The target is the UPF0102 protein E6H00_06215, from the Terrabacteria group.

Target sequence: MPPGPARGAVGRHTSGHPASEGAPARRQRLGRLGEEAAVAVLRSRGYRILERNVRLRRGEVDVIAEEHGNLVFVEVKARRSEVYGTPAEAVGPRKQRALAALAAAYCSRRGLGERACRFDVVEVRLDRGGRPIRVDVLRDAFRP

Starting binder: MKFSKEVYIELISWVVIRIVYLKDELKEGGSDGFSPEQLEAMIELLEIMLRYLKEKRKKVEEEE

Computed backbone of the complex, before any changes:
Amino acid sequence: MPPGPARGAVGRHTSGHPASEGAPARRQRLGRLGEEAAVAVLRSRGYRILERNVRLRRGEVDVIAEEHGNLVFVEVKARRSEVYGTPAEAVGPRKQRALAALAAAYCSRRGLGERACRFDVVEVRLDRGGRPIRVDVLRDAFRP
Amino acid sequence: MKFSKEVYIELISWVVIRIVYLKDELKEGGSDGFSPEQLEAMIELLEIMLRYLKEKRKKVEEEE
């Protein structure tokens, strides 16, 4: 019987290498910084921030804001800066429906009209250390 | 010097993002190359620059 396969790639010691345990806390901090940068840029562009991290029945939205009297629901997407830094990716159909349902519920609970429900996407680009270096605002990114 | 509205929008965005960045470094007790006092001074300068840039953007918007 030939010997087992070569183990020259033993760098694959384990998937759960203990040296990576700091990653969850760093990811959590990265999420907060990305959202803070998004909010700062939105404010600088005339948005008034009404609420953040809103969770309603089967949905969650990162930011609810007002711009020119319109109610805006904002999804914040944080991404690392890569060689393939493409434009902001579209929000998938299931997330679009969830945001639309959340917007309807939010307006109903507050007695607001449905007229001003606009959905924006903000993409935050992070450096290798997870700090924000660019924010792109895609106004009216989809219409459910 | 006079730039387009779009250039001012991008400069303002960069400045506010940098302020978020430096405030995080200050909250963490400083950075590799800067003391807390230096970070505070940098943030103050950027906030002054931010006001200036917003005024310039507004003027360009009025002139169209």
């Amino acid at each position: 019987m030939p010997p087992g396969p070569a183990r020259g790639a033993v760098g694959r010691h384990t998937s759960g290498h203990p040296a990576s345990e700091g990653a969850p806390a760093r990811r959590q901090r990265l999420g907060r910084l990305g959202e803070e940068a998004a909010v700062a840029v939105l404010r600088s562009r005339g948005y008034r921030i009404l609420e953040r991290n809103v969770r309603l029945r089967r949905g969650e939205v990162d930011v609810i804001a007002e711009e020119h009297g319109n109610l805006v629901f904002v999804e914040v997407k944080a991404r690392r800066s890569e060689v393939y830094g493409t434009p902001a990716e579209a929000v998938g159909p299931r997330k679009q429906r969830a945001l639309a349902a959340l917007a309807a519920a939010y307006c109903s609970r507050r007695g607001l009209g449905e007229r001003a429900c606009r959905f924006d996407v903000v993409e935050v680009r992070l450096d290798r250390g997870g700090r924000p270096i660019r924010v792109d605002v895609l106004r009216d990114a989809f219409r459910p | 010097m006079k730039f387009s509205k779009e250039v001012y929008i991008e400069l303002i965005s960069w400045v506010v993002i940098r302020i978020v960045y430096l405030k995080d470094e200050l909250k963490e007790g400083g950075s590799d190359g800067f003391s807390p006092e230096q970070l505070e001074a940098m943030i103050e300068l950027l906030e002054i620059m931010l006001r200036y840039l917003k005024e310039k953007r507004k003027k360009v918007e009025e002139e169209e």

All structures and effects below come from comparing computer predictions, and none is measured.

## Variant 1

Q: The binder's I17, in its first helix, rests against target V41, P132, I133, R134 and V135. With I to M at position 17, is predicted binding worse than the starting design's?

A: Yes, far worse. The binder gets no reliable placement. This largely hydrophobic patch probably suits compact, branched isoleucine better than flexible methionine.

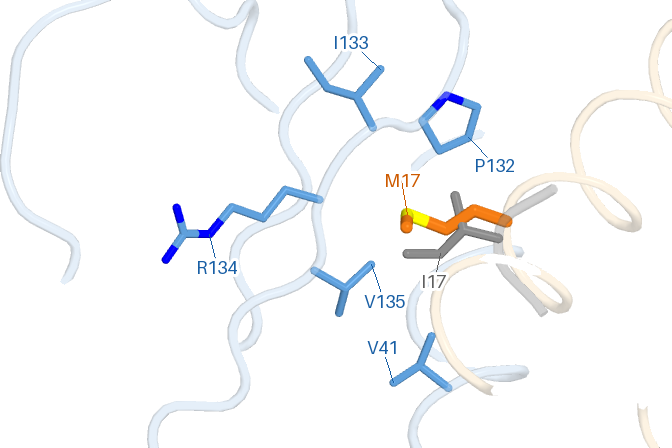
I to M at position 17 near target V41 and P132 to V135, with the old side chain gray, the new one orange and target residues blue. Dashes in these pictures mark polar contacts in a single prediction; the text counts only contacts that most of the models share.

## Variant 2

Q: Binder E10 grazes target R45 and R134, and I12 grazes target S44. Do E to V at position 10 and I to L at position 12 improve predicted binding?

A: No, a large regression, with no dependable binding mode. Removing an acid near two arginines may hurt, but neither edit is isolated.

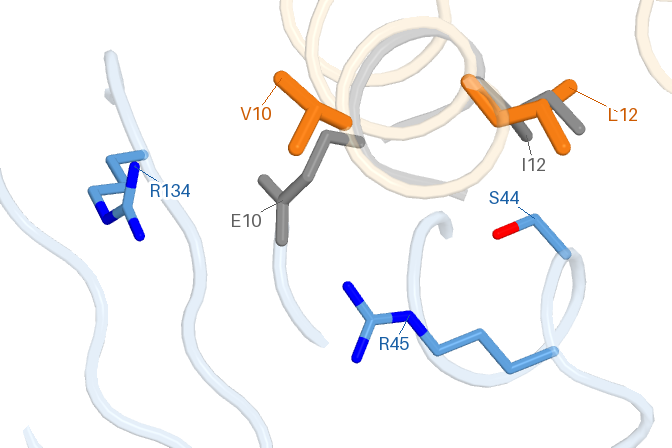
E to V at position 10 and I to L at position 12, overlaid on the earlier pose, with target S44, R45 and R134.

## Variant 3

Q: Binder V16 lies against target A40 and V41, and E25 brushes target R131. With V to F at position 16 and E to Q at position 25, which way does predicted binding move?

A: Sharply downward, and the pose is uncertain. Phenylalanine may be too bulky against the target helix, though the lost charge could also matter.

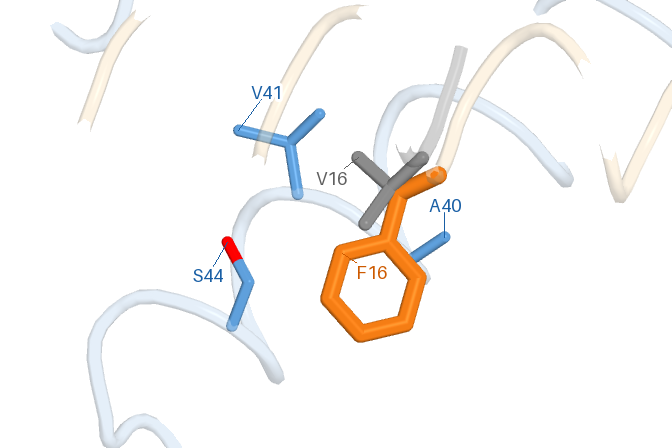
V to F at position 16, with target A40, V41 and S44.

## Variant 4

Q: Binder I9 grazes target R45, while P36, in the second helix, has no steady contact. Do I to Q at position 9 and P to A at position 36 make predicted binding worse?

A: No, it is better, and this becomes the running best. The pose shifts: Q9 hydrogen-bonds to target S44 and leans on R45, while binder S13 loses its hydrogen bond to R45. An amide plausibly suits this polar spot, though A36, still without contacts, could contribute indirectly.

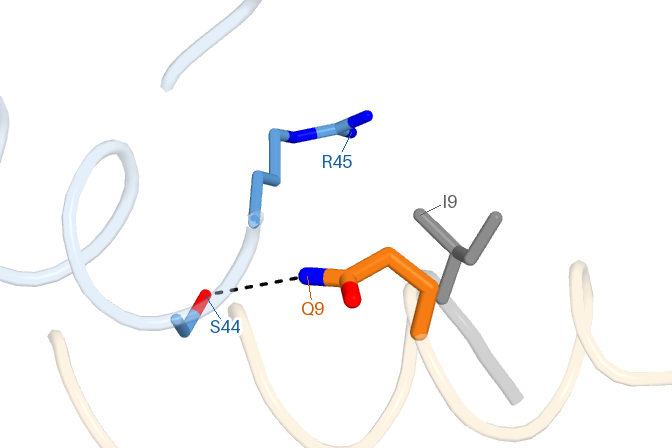
I to Q at position 9, with target S44 and R45.

## Variant 5

Q: Binder E10 now forms a salt bridge with target R134. Does E to R at position 10 improve predicted binding?

A: No, a large regression. R10 finds no steady partner, the pose shifts, and binder I17 loses target P132. The arginine-rich surface probably repels the added positive charge.

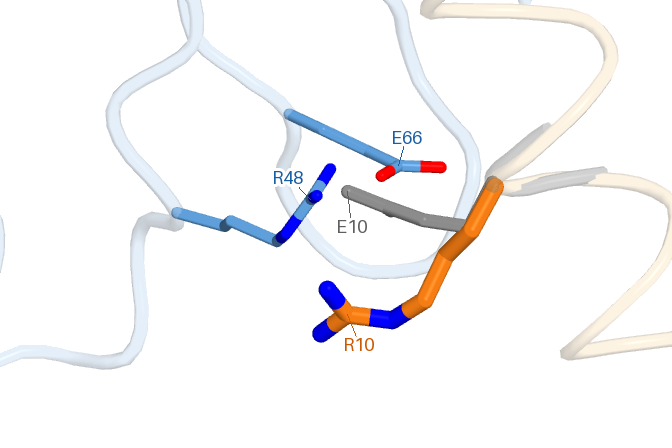
E to R at position 10, with the old binder overlaid on the new pose and target R48 and E66 drawn.

## Variant 6

Q: Binder S13 lightly touches target V41, and R18 sits near the like-charged target R131. With S to W at position 13 and R to S at position 18, which way does predicted binding move?

A: Steeply downward, with no trustworthy placement. Tryptophan may crowd the target helix, outweighing any relief from repulsion, but the edits cannot be separated.

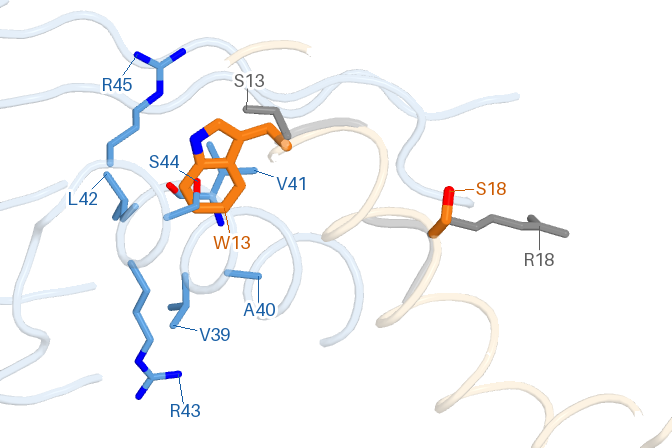
S to W at position 13 and R to S at position 18, overlaid on the earlier pose, with target V39 to R45.

## Variant 7

Q: Binder S13 still only grazes target V41. Does S to L at position 13, alone, make predicted binding worse?

A: Yes, far worse, and the pose is unreliable. A branched, oily side chain apparently fits poorly here, perhaps because the charged target R45 is also close.

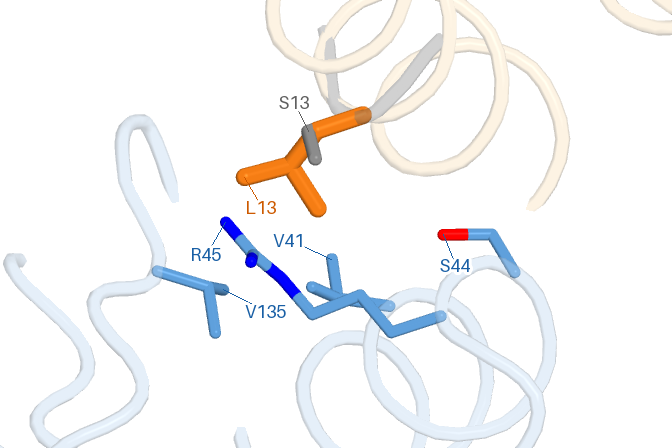
S to L at position 13, overlaid on the earlier pose, with target V41, S44, R45 and V135.

## Variant 8

Q: Binder R57, in the second helix, hydrogen-bonds to the backbone of target S44. Does R to Q at position 57 improve predicted binding?

A: No, it is about equal, and the edit is not kept. Q57 has no steady contact and binder Q9 loses its bond to S44, while S13 regains its bond to target R45. That gain may offset the losses.

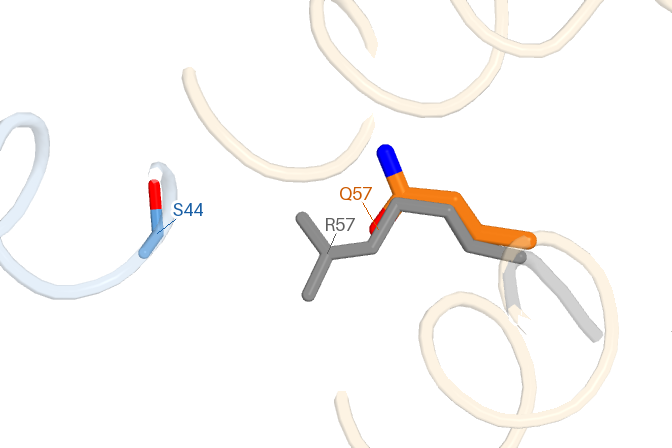
R to Q at position 57, with target S44.

## Variant 9

Q: Binder E10 pairs with target R134, and R57 bonds to target S44. With E to L at position 10 and R to L at position 57, which way does predicted binding move?

A: Far downward. Neither leucine holds a contact, and binder Q9 loses target S44 and R45, although S13 bonds to R45. Since glutamine was tolerated at 57, losing the acid at 10 is the likelier cause, though unproven.

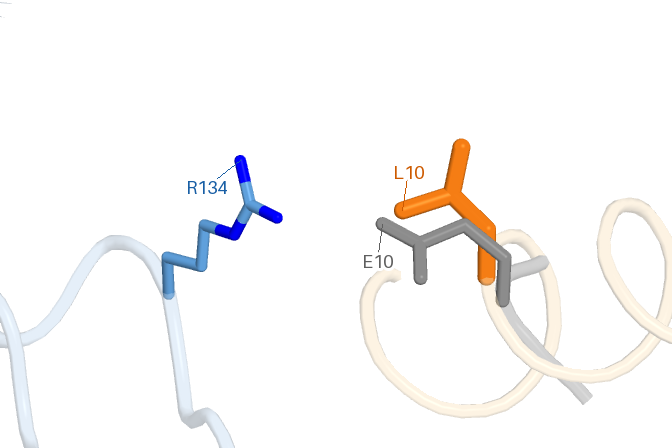
E to L at position 10, with target R134.

## Variant 10

Q: Binder D24 forms a salt bridge with target R29 and rests on L33. Does D to E at position 24 make predicted binding worse?

A: No, it is better, giving a new running best. In a shifted pose, E24 keeps L33 and pairs with target R32 instead. Glutamate's longer reach and greater helix preference may both help.

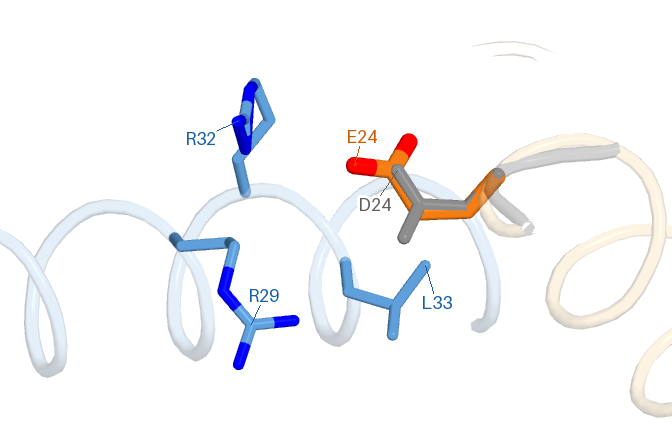
D to E at position 24, with the old binder overlaid on the new pose and target R29, R32 and L33 drawn.

## Variant 11

Q: Binder Y21 lies against target R131, and D32, in a loop, brushes target R12. Do Y to Q at position 21 and D to N at position 32 improve predicted binding?

A: No, it is roughly unchanged, and the running best stands. The pose shifts, Q21 hydrogen-bonds to the backbone of target P132, and binder E25 pairs with R131. N32 has no steady partner. The polar contacts may compensate for the lost ring.

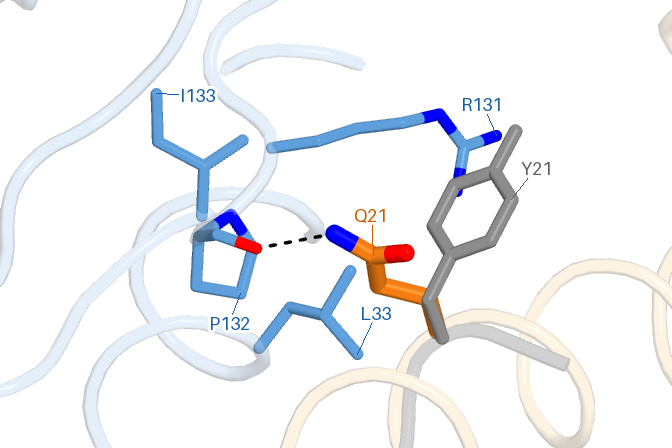
Y to Q at position 21, with target L33, R131, P132 and I133.

## Variant 12

Q: Binder S13 now rests on target V41, and E28 has no steady contact. With S to A at position 13 and E to G at position 28, which way does predicted binding move?

A: Downward. A13 keeps V41 and G28 remains unengaged, but the pose shifts and binder Q9 loses target S44 and R45. The missing hydroxyl or a helix loosened by glycine could be responsible.

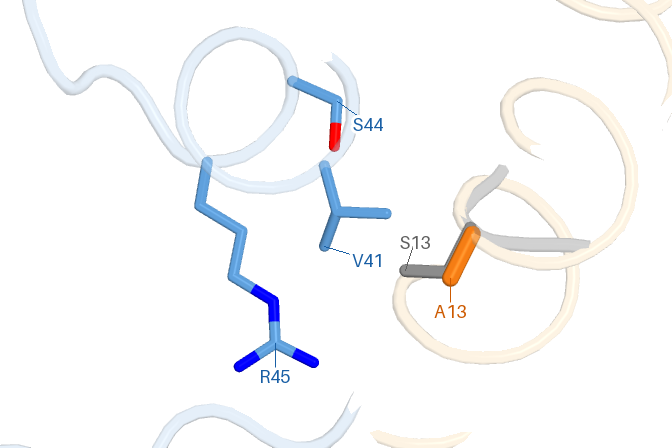
S to A at position 13, with target V41, S44 and R45.

## Variant 13

Q: Binder Q9 contacts target S44 and R45, and R18 is near target R131. Do Q to T at position 9 and R to M at position 18 make predicted binding worse?

A: Yes, it is worse. T9 keeps R45 but loses the S44 bond, perhaps being too short, and M18 only grazes R131. In the shifted pose, binder E10 loses target R134, while S13 bonds to R45 and E25 pairs with R29. Neither edit can be blamed alone.

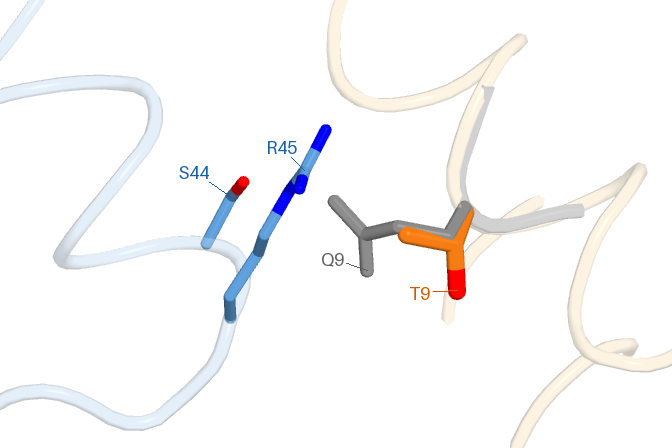
Q to T at position 9, with target S44 and R45.

## Variant 14

Q: Binder S13 rests on target V41, and D32 brushes target R12. Do S to L at position 13 and D to G at position 32 improve predicted binding?

A: No, a large regression, with no credible placement. Leucine alone did the same earlier, making it the probable cause.

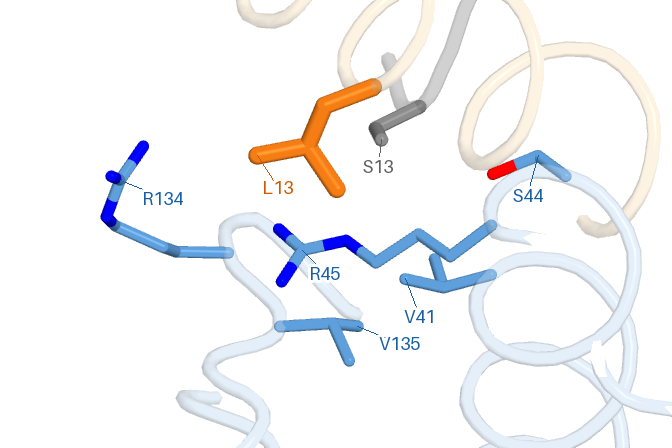
S to L at position 13, with target V41, S44, R45, R134 and V135.

## Variant 15

Q: Binder G29, in a loop, has no steady contact. With G to N at position 29, which way does predicted binding move?

A: Neither way appreciably, and the edit is not kept. The pose shifts, but N29 also stays unengaged, which probably explains the tolerance.

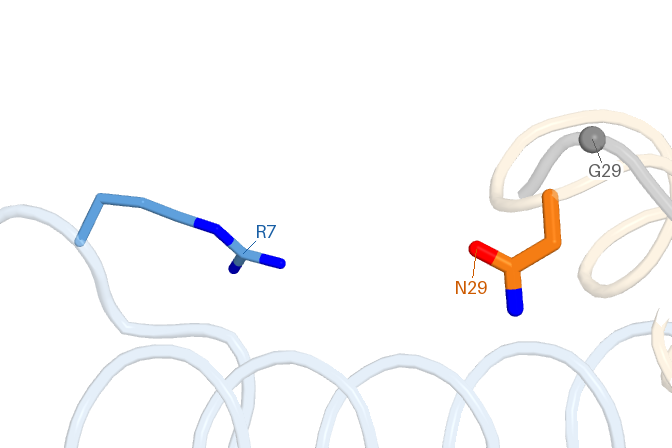
G to N at position 29, with target R7.

## Variant 16

Q: Binder S13 rests on target V41, while E24 contacts target R32 and L33. Do S to E at position 13 and E to S at position 24 make predicted binding worse?

A: No, it is better, and both edits are kept. E13 retains V41 and forms a salt bridge with target R45. S24 keeps L33 but gives up R32. The pose shifts, and binder Q9 loses R45 while E10 loses R134. Glutamate is about leucine's size, so charge probably distinguishes them at 13, although neither edit is isolated.

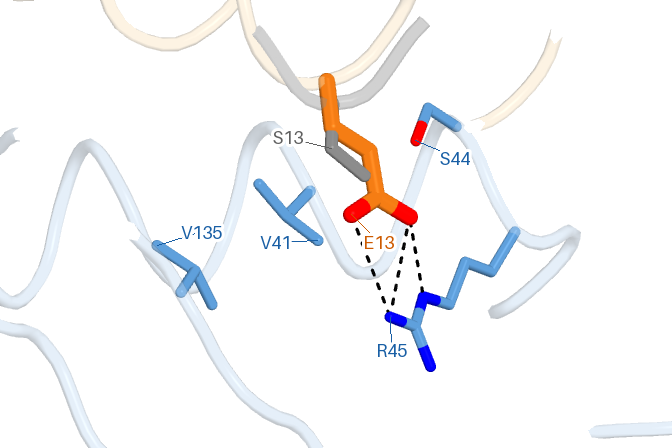
S to E at position 13, with target V41, S44, R45 and V135.

## What the target wants

The best design is variant 16, predicted to bind far better than the start, with a confidently modelled interface. It carries Q9, E13, S24 and A36.

Final binder: MKFSKEVYQELIEWVVIRIVYLKSELKEGGSDGFSAEQLEAMIELLEIMLRYLKEKRKKVEEEE

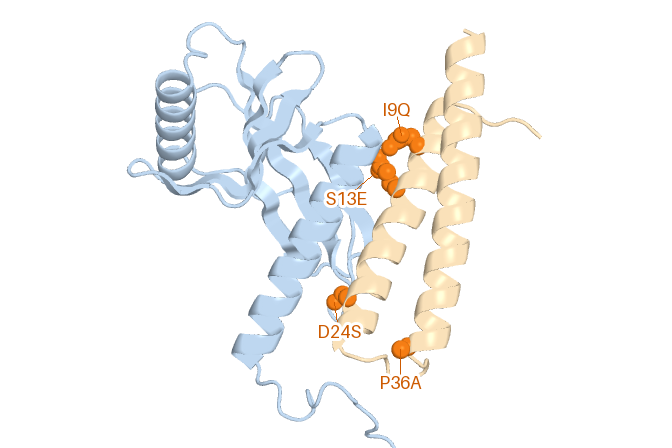
The final complex, with the target pale blue, the binder pale orange and side chains that differ from the start as orange spheres.

The predictions favor a first helix with compact hydrophobic side chains at its center: binder I17 against target V41 and P132 to V135, V16 against A40 and V41, and the untested V20 against E36 and A37. Beside these, they favor polar partners, with binder Q9 reaching target S44 and E13 pairing with R45.

Binder position 24 touches target L33 as aspartate, glutamate or serine, and its salt bridge appears dispensable alongside E13. Binder Y21 and R57 add contacts, but variants with glutamine at either score about the same. Glutamate remains the favored choice at 10: every variant replacing it fares far worse, even though the final design lacks its salt bridge.

The predictions argue against methionine at 17, leucine at 13 and positive charge at 10. Less certainly, since those edits came in pairs, they also disfavor large aromatics at 13 or 16 and hydrophobic residues at 10.